# Shaping a minibinder for an acetyltransferase

Our target is an acetyltransferase, possibly a single domain of it: MIINNIKKKLYLHRCKRVAKQCGDNLKVNGESYVTPNTILGNNVNFNGMKIQGFGNVVIGDNFHSGIDCMIITSIHNYDNGNAIPYDDTVISKDVIIEDNVWLGNRVIILPGVKISEGAIIQAGSVVVNDIEKCAIVGGHPAKTFKYRDIEHYEKLKKEKKFH

Our starting point is a 73-residue minibinder: MDEDELYSDEEKEENGMRPQTVKNYIRIFELKLKGEPDKLSEKDKEKIARLKEKFPDLYEDLMEEYEKEKAKL

Predicted complex (target, then binder):
């Protein structure tokens, strides 16, 4: 119970120290790692987030992640290099996550993905392509199967009802 | 890519707190709260001294939480 508060302070300190930029009210409730190329908005909540690679990661306001989530921004150069299965070079692509996005547990986000505001990513999903505003997606590769109630979402957003 | 591939040696030093370092601090505070500080190695004691030196505000916050829990025992 109290050791958990000590853990949270240590996780928080490291994330704030490493991130390029961090807004207000960051909460890091589980072991998490960000990169020096990570920019975080306000009221970001990680229950367990591993960000890796050399690409830029931008996460907007009111973001929440479950446990064991990953954002990957780099892959080996498999098709434009001089060796098989890949050479010594690395391809890096940015990941952009807009405001009010929620990731379920064990979500993986691949290089170059943009996730639009209000999206919900179902637990266990692998996000390969861009995700539309307020889409609810699942699977690997993740596919949209539902949307938020847009009028309800816009009302709460206007009233600034953020968790 | 893993944590070691993410950072150069220079960047690792600038960050000042690798993931394993966080885990070591957690273990150290767990031992202190269990009343087993005699199980801390000399390297563990050096780590706490470095934490206080490099991150005094964090150290004070952590000690405040520690003292709150200790007072309940």
């Amino acid at each position: 119970m109290i050791i958990n508060n000590i853990k949270k302070k240590l996780y928080l300190h490291r994330c704030k120290r490493v991130a390029k930029q961090c807004g207000d009210n960051l909460k890091v409730n589980g072991e998490s790692y960000v990169t020096p190329n990570t920019i975080l908005g306000n009221n970001v909540n990680f229950n367990g987030m591993k960000i890796q690679g050399f690409g830029n990661v931008v996460i907007g306001d009111n973001f929440h992640s479950g446990i064991d989530c990953m954002i990957i921004t780099s892959i080996h150069n498999y098709d434009n290099g001089n060796a098989i299965p890949y050479d010594d070079t690395v391809i890096s692509k940015d990941v952009i996550i807009e405001d009010n996005v929620w990731l379920g547990n064990r979500v993986i986000i691949l290089p170059g993905v943009k996730i639009s505001e209000g999206a919900i990513i179902q637990a266990g999903s692998v996000v390969v392509n861009d995700i539309e505003k307020c889409a609810i997606v699942g699977g690997h590769p993740a596919k949209t199967f539902k949307y938020r109630d847009i009028e309800h979402y816009e009302k709460l957003k206007k009233e600034k009802k953020f968790h | 890519m893993d944590e070691d591939e993410l950072y150069s040696d220079e960047e690792k030093e600038e960050n000042g707190m690798r993931p394993q370092t966080v885990k070591n601090y957690i273990r150290i505070f767990e031992l202190k709260l269990k009343g087993e500080p005699d199980k801390l190695s000399e390297k563990d004691k050096e780590k706490i001294a470095r934490l206080k030196e490099k991150f005094p505000d964090l150290y004070e916050d952590l000690m405040e939480e520690y003292e709150k829990e200790k007072a309940k025992l």

Let's look at the site. The target's N-terminal helix presents hydrophobic I2, I3, I6, L10 and V18 among basic K7, K9, R14 and R17, with Y33, P36 and F54 in loops nearby. The binder meets this helix mainly through its own second and fourth helices. Every structure and outcome we discuss comes from prediction, and real binding may differ.

Each variant is compared with the best design so far, the parent sequence, which changes only when a variant beats it.

## 1. R18H+Y25E+E30D+F55Y

With R18H+Y25E+E30D+F55Y in place, the binder is predicted to fall far short of the parent sequence. No reliable complex emerges. The binder's Y25 rests on the target's L10, so a charge there is a plausible culprit, but we cannot separate the four substitutions.

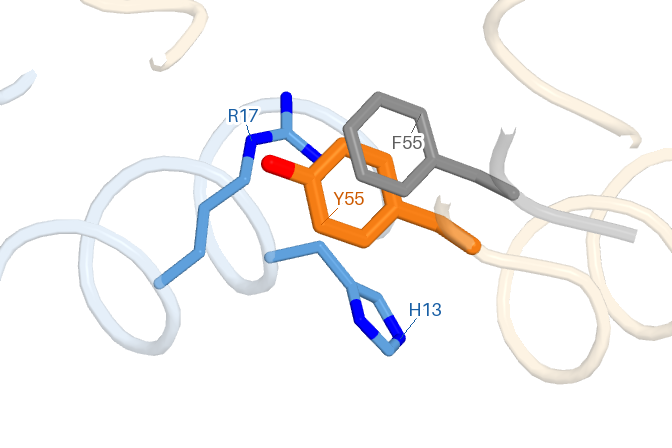
F55Y beside the target's H13 and R17, with the old side chain gray, the new one orange and target residues blue. Only one of the repeated predictions is pictured each time, with dashes for its possible hydrogen bonds; the description keeps to bonds found in a majority of the models.

## 2. E14M+N15D+V22Y

With E14M+N15D+V22Y, predicted affinity rises, and we have a new parent sequence. The binder shifts on the target. In its second helix, V22 lay against the target's Y11 and R14; tyrosine reaches L10 and R14 and hydrogen-bonds to H13. In the preceding loop, M14 gives up glutamate's backbone hydrogen bond with the target's R17 and covers V18, which D15 leaves. Better coverage of the helix may outweigh the binder's lost E3 salt bridge, though the credit is shared.

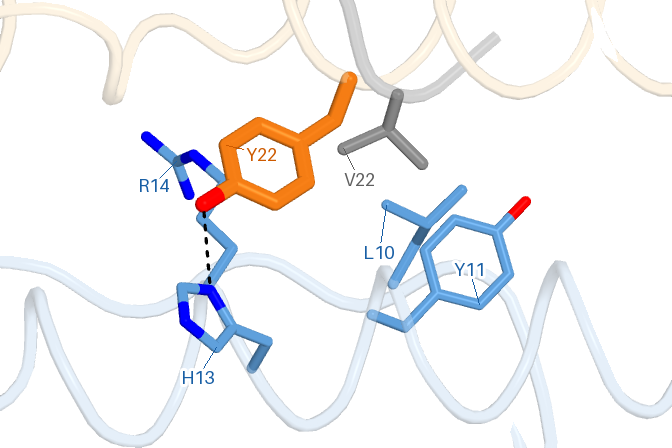
V22Y with the target's L10, Y11, H13 and R14.

## 3. E11L+P37E

For E11L+P37E, the predicted effect on binding is favorable, and both are carried forward. In the binder's first helix, E11 paired with the target's R14 and touched P36; leucine settles against V18 instead. Binder position 37 makes no lasting contact either way. Hydrophobic contact may be worth more here than a salt bridge, although P37E could help indirectly.

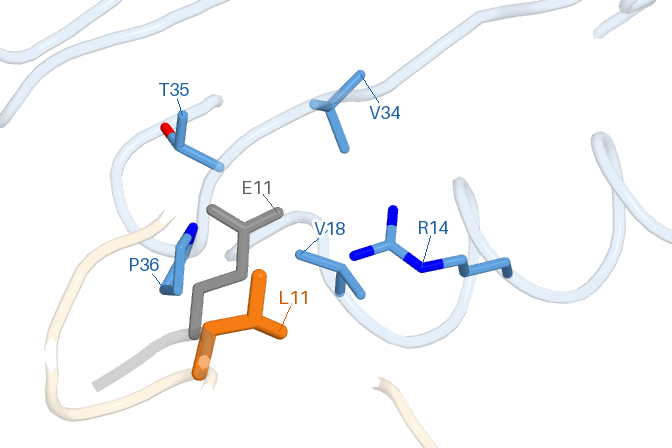
E11L with the target's R14, V18 and P36.

## 4. E5Q+E10A+Y22R+E30Y

The modelled effect of E5Q+E10A+Y22R+E30Y on binding is severely detrimental. The binder cannot be placed with confidence. Y22R swaps an aromatic ring for a positive charge near the target's R14, and E30Y removes the acid paired with the target's K7. Either seems costlier than changing the binder's peripheral E5 or E10.

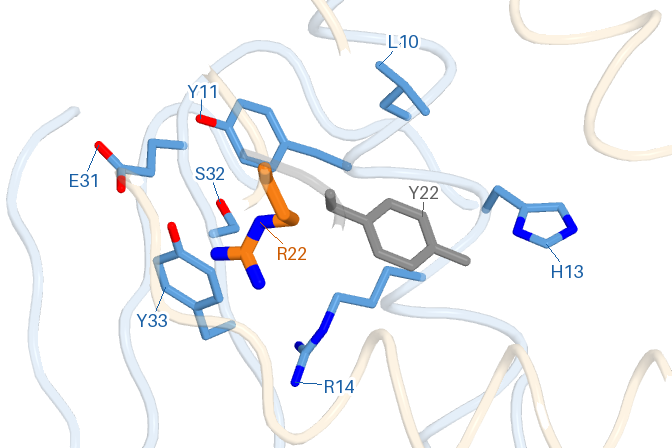
Y22R, laid onto the parent's pose, with the target's L10, H13 and R14.

## 5. R18Y+F55Y

When R18Y+F55Y is introduced, the predicted complex is much weaker. Both are binder loop positions. R18 only brushed the target's R14, and tyrosine loses even that, while Y55 meets the target's H13 and R17 as phenylalanine did. Elsewhere, the binder's I26 leaves the target's Y11 and the binder's E30 loses its salt bridge, suggesting an indirect disturbance.

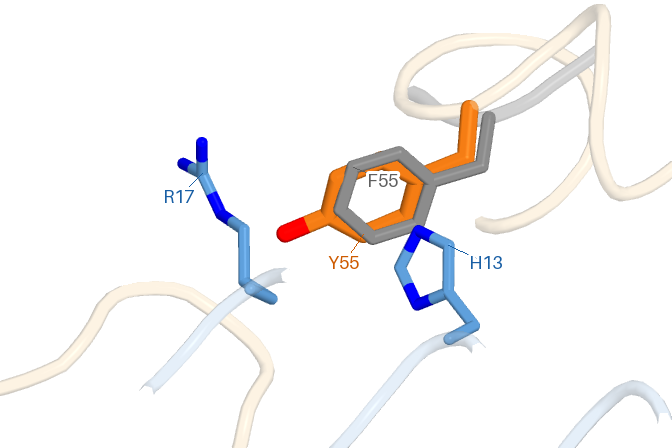
F55Y with the target's H13 and R17.

## 6. D4F+Y7L

D4F+Y7L is expected to leave the complex about as stable as before, so the parent sequence stays. Near the binder's N-terminus, phenylalanine finds the target's S74, I75, H76 and V90, where aspartate held nothing. Leucine loses tyrosine's contact with the target's R14. Gain and loss may cancel.

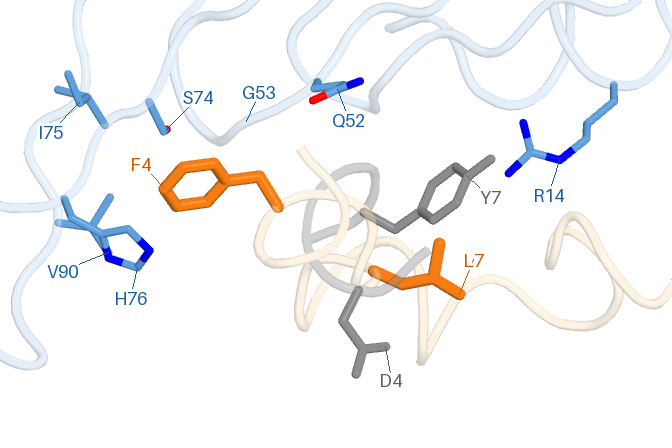
D4F+Y7L, with the old binder laid onto the new pose, near the target's R14, I75, H76 and V90.

## 7. L11I+R18Y

With L11I+R18Y in place, the binder is predicted to underperform the parent sequence. Isoleucine keeps the target's V18 and adds P36, while tyrosine, like arginine, only grazes the target's R14. These contacts don't explain the decline, but R18Y also features in variant 5.

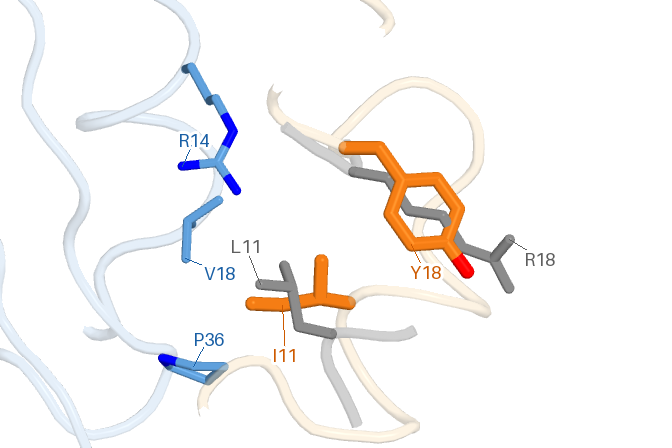
L11I+R18Y with the target's R14, V18 and P36.

## 8. P19Y+E65S

With P19Y+E65S, computed affinity falls sharply. Tyrosine retains proline's contacts with the target's R14 and Y33, but may be less suited to starting the binder's second helix. In the fourth helix, E65 lay along the target's I6 and K9; serine offers only a hydrogen bond to K9, and has no charge to complement it.

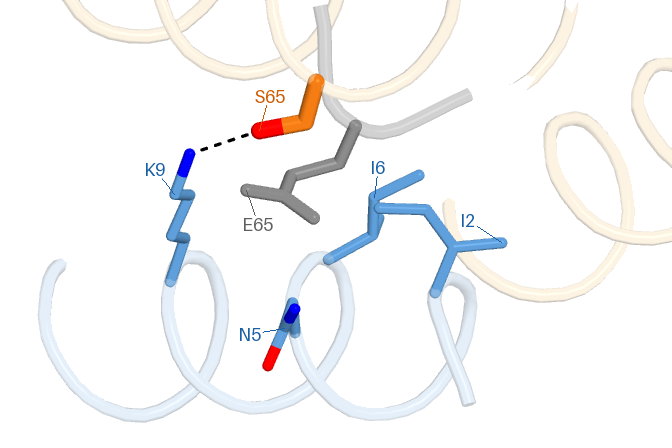
E65S with the target's I2, N5, I6 and K9.

## 9. D4F+R18Y+F55Y

D4F+R18Y+F55Y comes out strongly unfavorable for predicted binding. This is variant 5 plus D4F, and the new phenylalanine's contact with the target's Q52 brings no rescue. The binder's Y18 stays marginal, its Y55 keeps the same neighbors, and its E30 again parts from the target's K7.

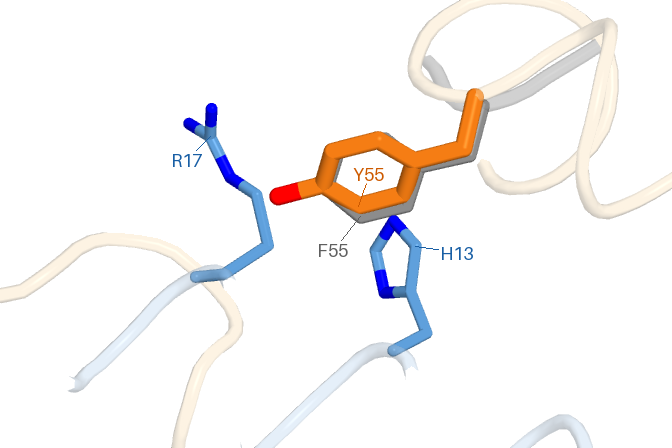
F55Y next to the target's H13 and R17.

## 10. F29V+E65Q

The effect of F29V+E65Q on binding is predicted to be highly detrimental. We get no trustworthy arrangement of the two proteins. The binder's F29 and E65 both border the target's I6. Valine may be too short to cover it, and glutamine removes a negative charge beside the target's K9.

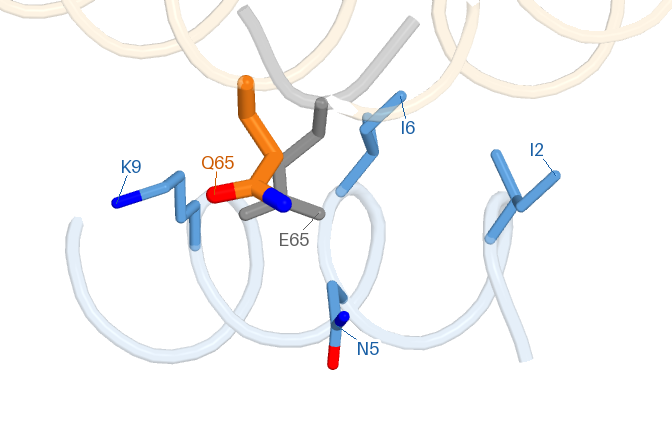
E65Q with the target's I2, N5, I6 and K9.

## 11. E5K+E10K+Y25S+F29Y

When E5K+E10K+Y25S+F29Y is introduced, the modelled complex is far weaker. The binder's S25 and Y29 still touch the target's L10 and I6, but serine offers little hydrophobic surface and tyrosine adds a hydroxyl. The binder's K10 gains a hydrogen bond to the backbone of the target's R17, while K5 stays free. Two charge reversals may also suit this basic site poorly.

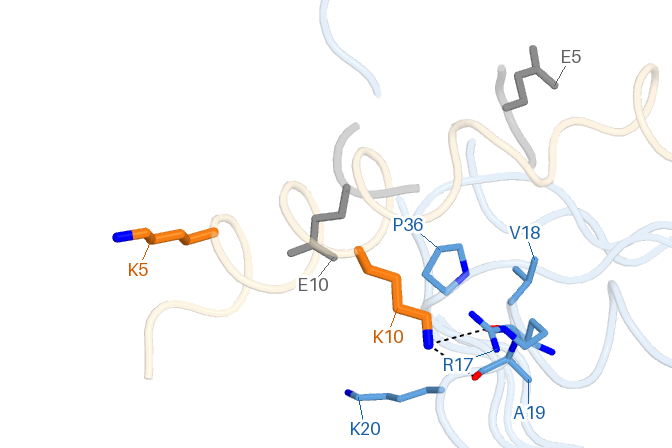
E10K and E5K, with the old binder laid onto the new pose, near the target's R17 and P36.

## 12. Y25N+F29M

Y25N+F29M is predicted to destabilize the complex greatly. No dependable binding geometry remains. The binder loses the rings covering the target's L10 and I6, and small, polar asparagine and flexible methionine may be poor replacements.

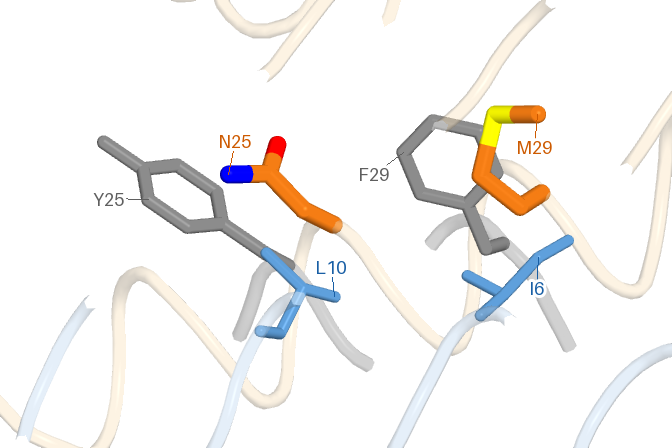
F29M and Y25N with the target's I6 and L10.

## 13. E30K+D61G+E69Q

With E30K+D61G+E69Q in place, the binder roughly matches the parent sequence in prediction, and is not kept. Lysine still touches the target's I3, but puts like charge beside K7. Glycine all but abandons the target's K9, while glutamine stays on I2. The binder's Y7 and M14 gain contacts, perhaps compensating. Notice that the salt bridge appears dispensable here.

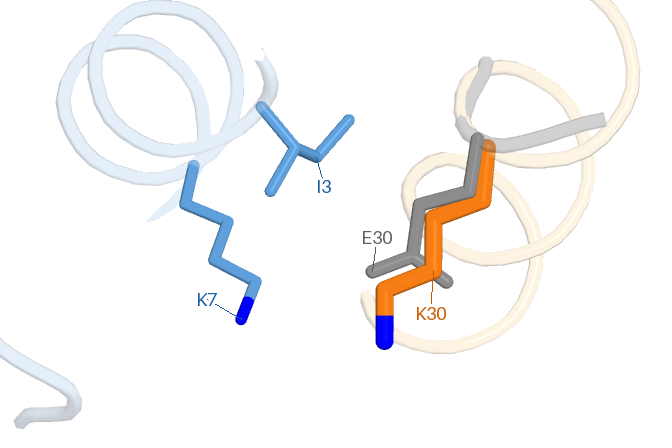
E30K with the target's I3 and K7.

## 14. L6I+E10Q+L33K+L62R

With L6I+E10Q+L33K+L62R, expected affinity drops steeply. The binder's placement becomes uncertain. Its L33 covered the target's I3, and its L62 nestled among I6, K9 and L10. Positive charges on this hydrophobic strip, flanked by lysines, seem likelier causes than the milder first-helix substitutions.

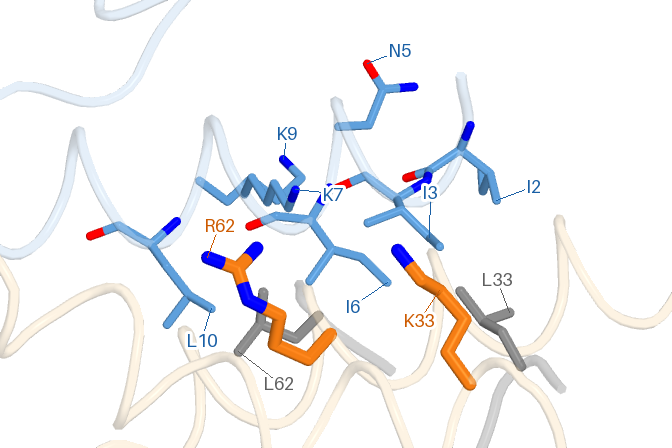
L62R and L33K, laid onto the parent's pose, with the target's I3, I6, K9 and L10.

## 15. E5S+L58T

For E5S+L58T, the computed effect on binding is very unfavorable. Binder position 5 remains out of contact. In the fourth helix, threonine keeps leucine's contact with the target's H13 and even adds a hydrogen bond. The contacts don't account for the loss; threonine's smaller size and poorer helix propensity might.

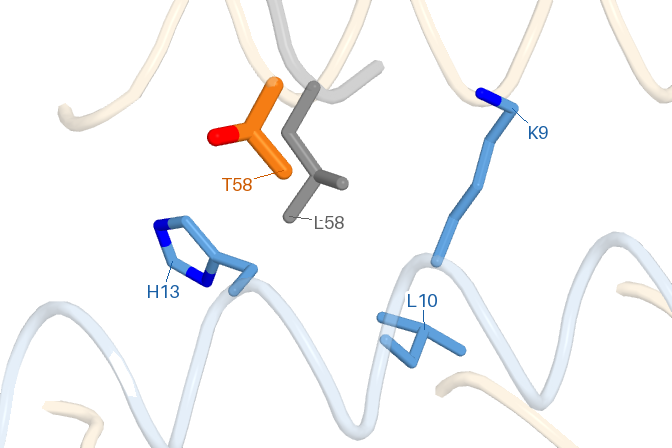
L58T with the target's K9, L10 and H13.

## 16. D4F+L11I+F55Y+Y66L

The predicted effect of D4F+L11I+F55Y+Y66L on binding is favorable, and this becomes the parent sequence. Leucine in the fourth helix sits against the target's I6, which tyrosine scarcely reached. Isoleucine adds the target's P36 to V18, and the binder's L6 and Y7 settle on the target's Q52–F54 stretch. The binder's F4 has no steady partner, and Y55 keeps its neighbors. No substitution is isolated, but L11I and F55Y are evidently tolerated here, pointing to R18Y as the liability in variants 5, 7 and 9.

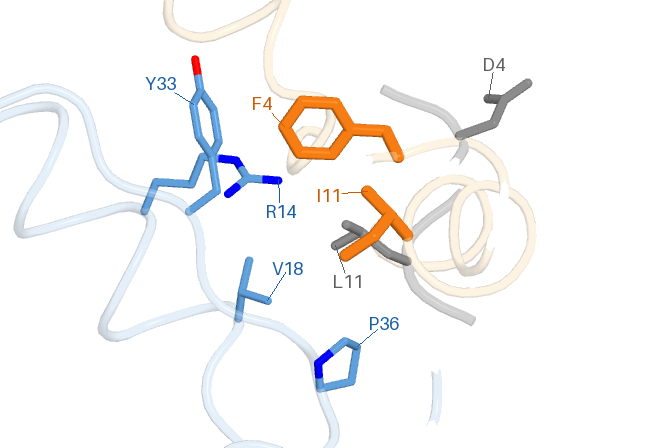
L11I and D4F with the target's R14, V18, Y33 and P36.

## 17. F29I+L66Y+A71K

When F29I+L66Y+A71K is introduced, the complex is predicted to be much weaker. Isoleucine still meets the target's I6, but with less bulk than phenylalanine, and the restored tyrosine again hardly reaches it. Binder position 71 stays out of contact. Poorer enclosure of the target's I6 may outweigh fresh contacts from the binder's F4.

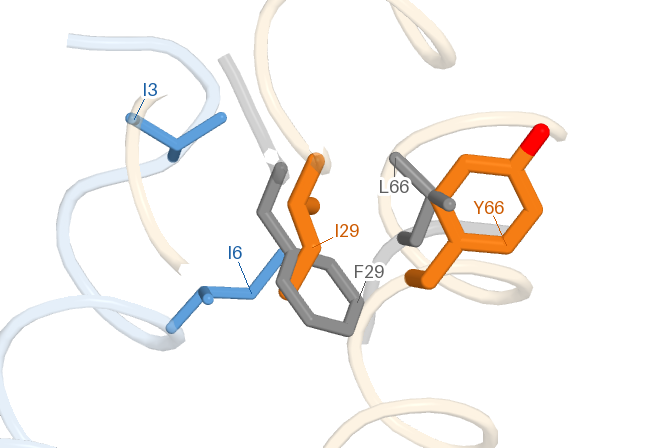
F29I and L66Y with the target's I3 and I6.

## 18. G16R+I26V

G16R+I26V is expected to destabilize the complex substantially. The binder's I26 spans the target's K7, L10 and Y11; valine, one carbon shorter, retains only K7. Arginine finds no partner, and may disturb a binder loop that relies on glycine's flexibility.

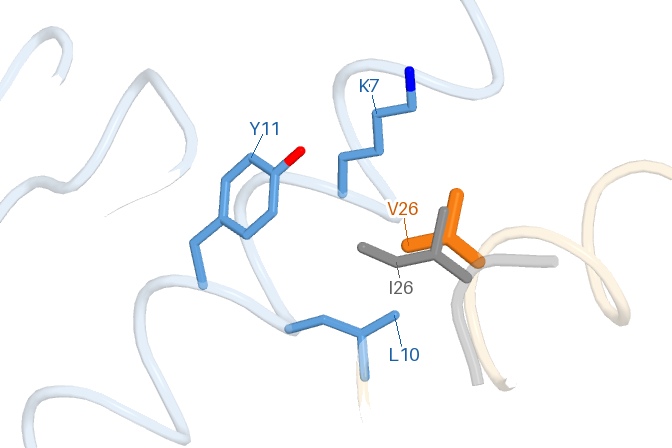
I26V with the target's K7, L10 and Y11.

## What this target wants

Our best design is variant 16, predicted to bind far better than the start, with a confidently modelled interface: MDEFELYSDEIKEMDGMRPQTYKNYIRIFELKLKGEEDKLSEKDKEKIARLKEKYPDLYEDLMEELEKEKAKL

It carries D4F+E11I+E14M+N15D+V22Y+P37E+F55Y+Y66L.

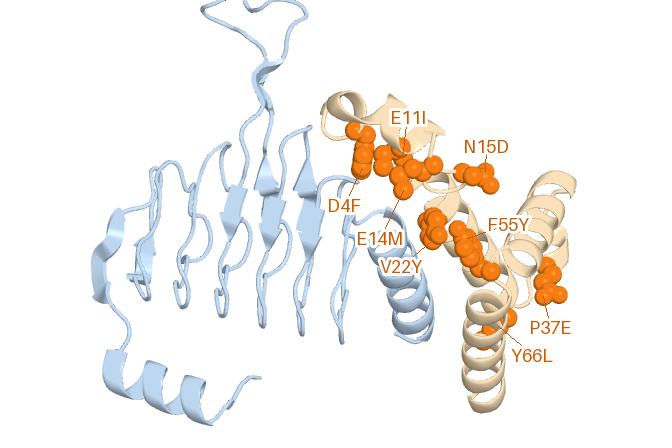
The final complex, with the target pale blue, the binder pale orange and side chains that differ from the start as orange spheres.

Bearing in mind that substitutions always come in groups here, the predictions favor hydrophobic coverage along the target's N-terminal helix. The binder's F29, L62 and L66 enclose the target's I6, while its Y25 and full-length I26 cover L10. Its Y22 combines a broad ring with a hydrogen bond to the target's H13, which the binder's L58 and aromatic residue 55 also meet. Farther along, aliphatic residue 11 and M14 cover the target's V18.

At the edges, the predictions favor keeping the binder's P19 at the start of its helix and its long, acidic E65 beside the target's K9. They disfavor tyrosine at binder position 18, and smaller or charged side chains on the hydrophobic strip, even when a new hydrogen bond comes in exchange.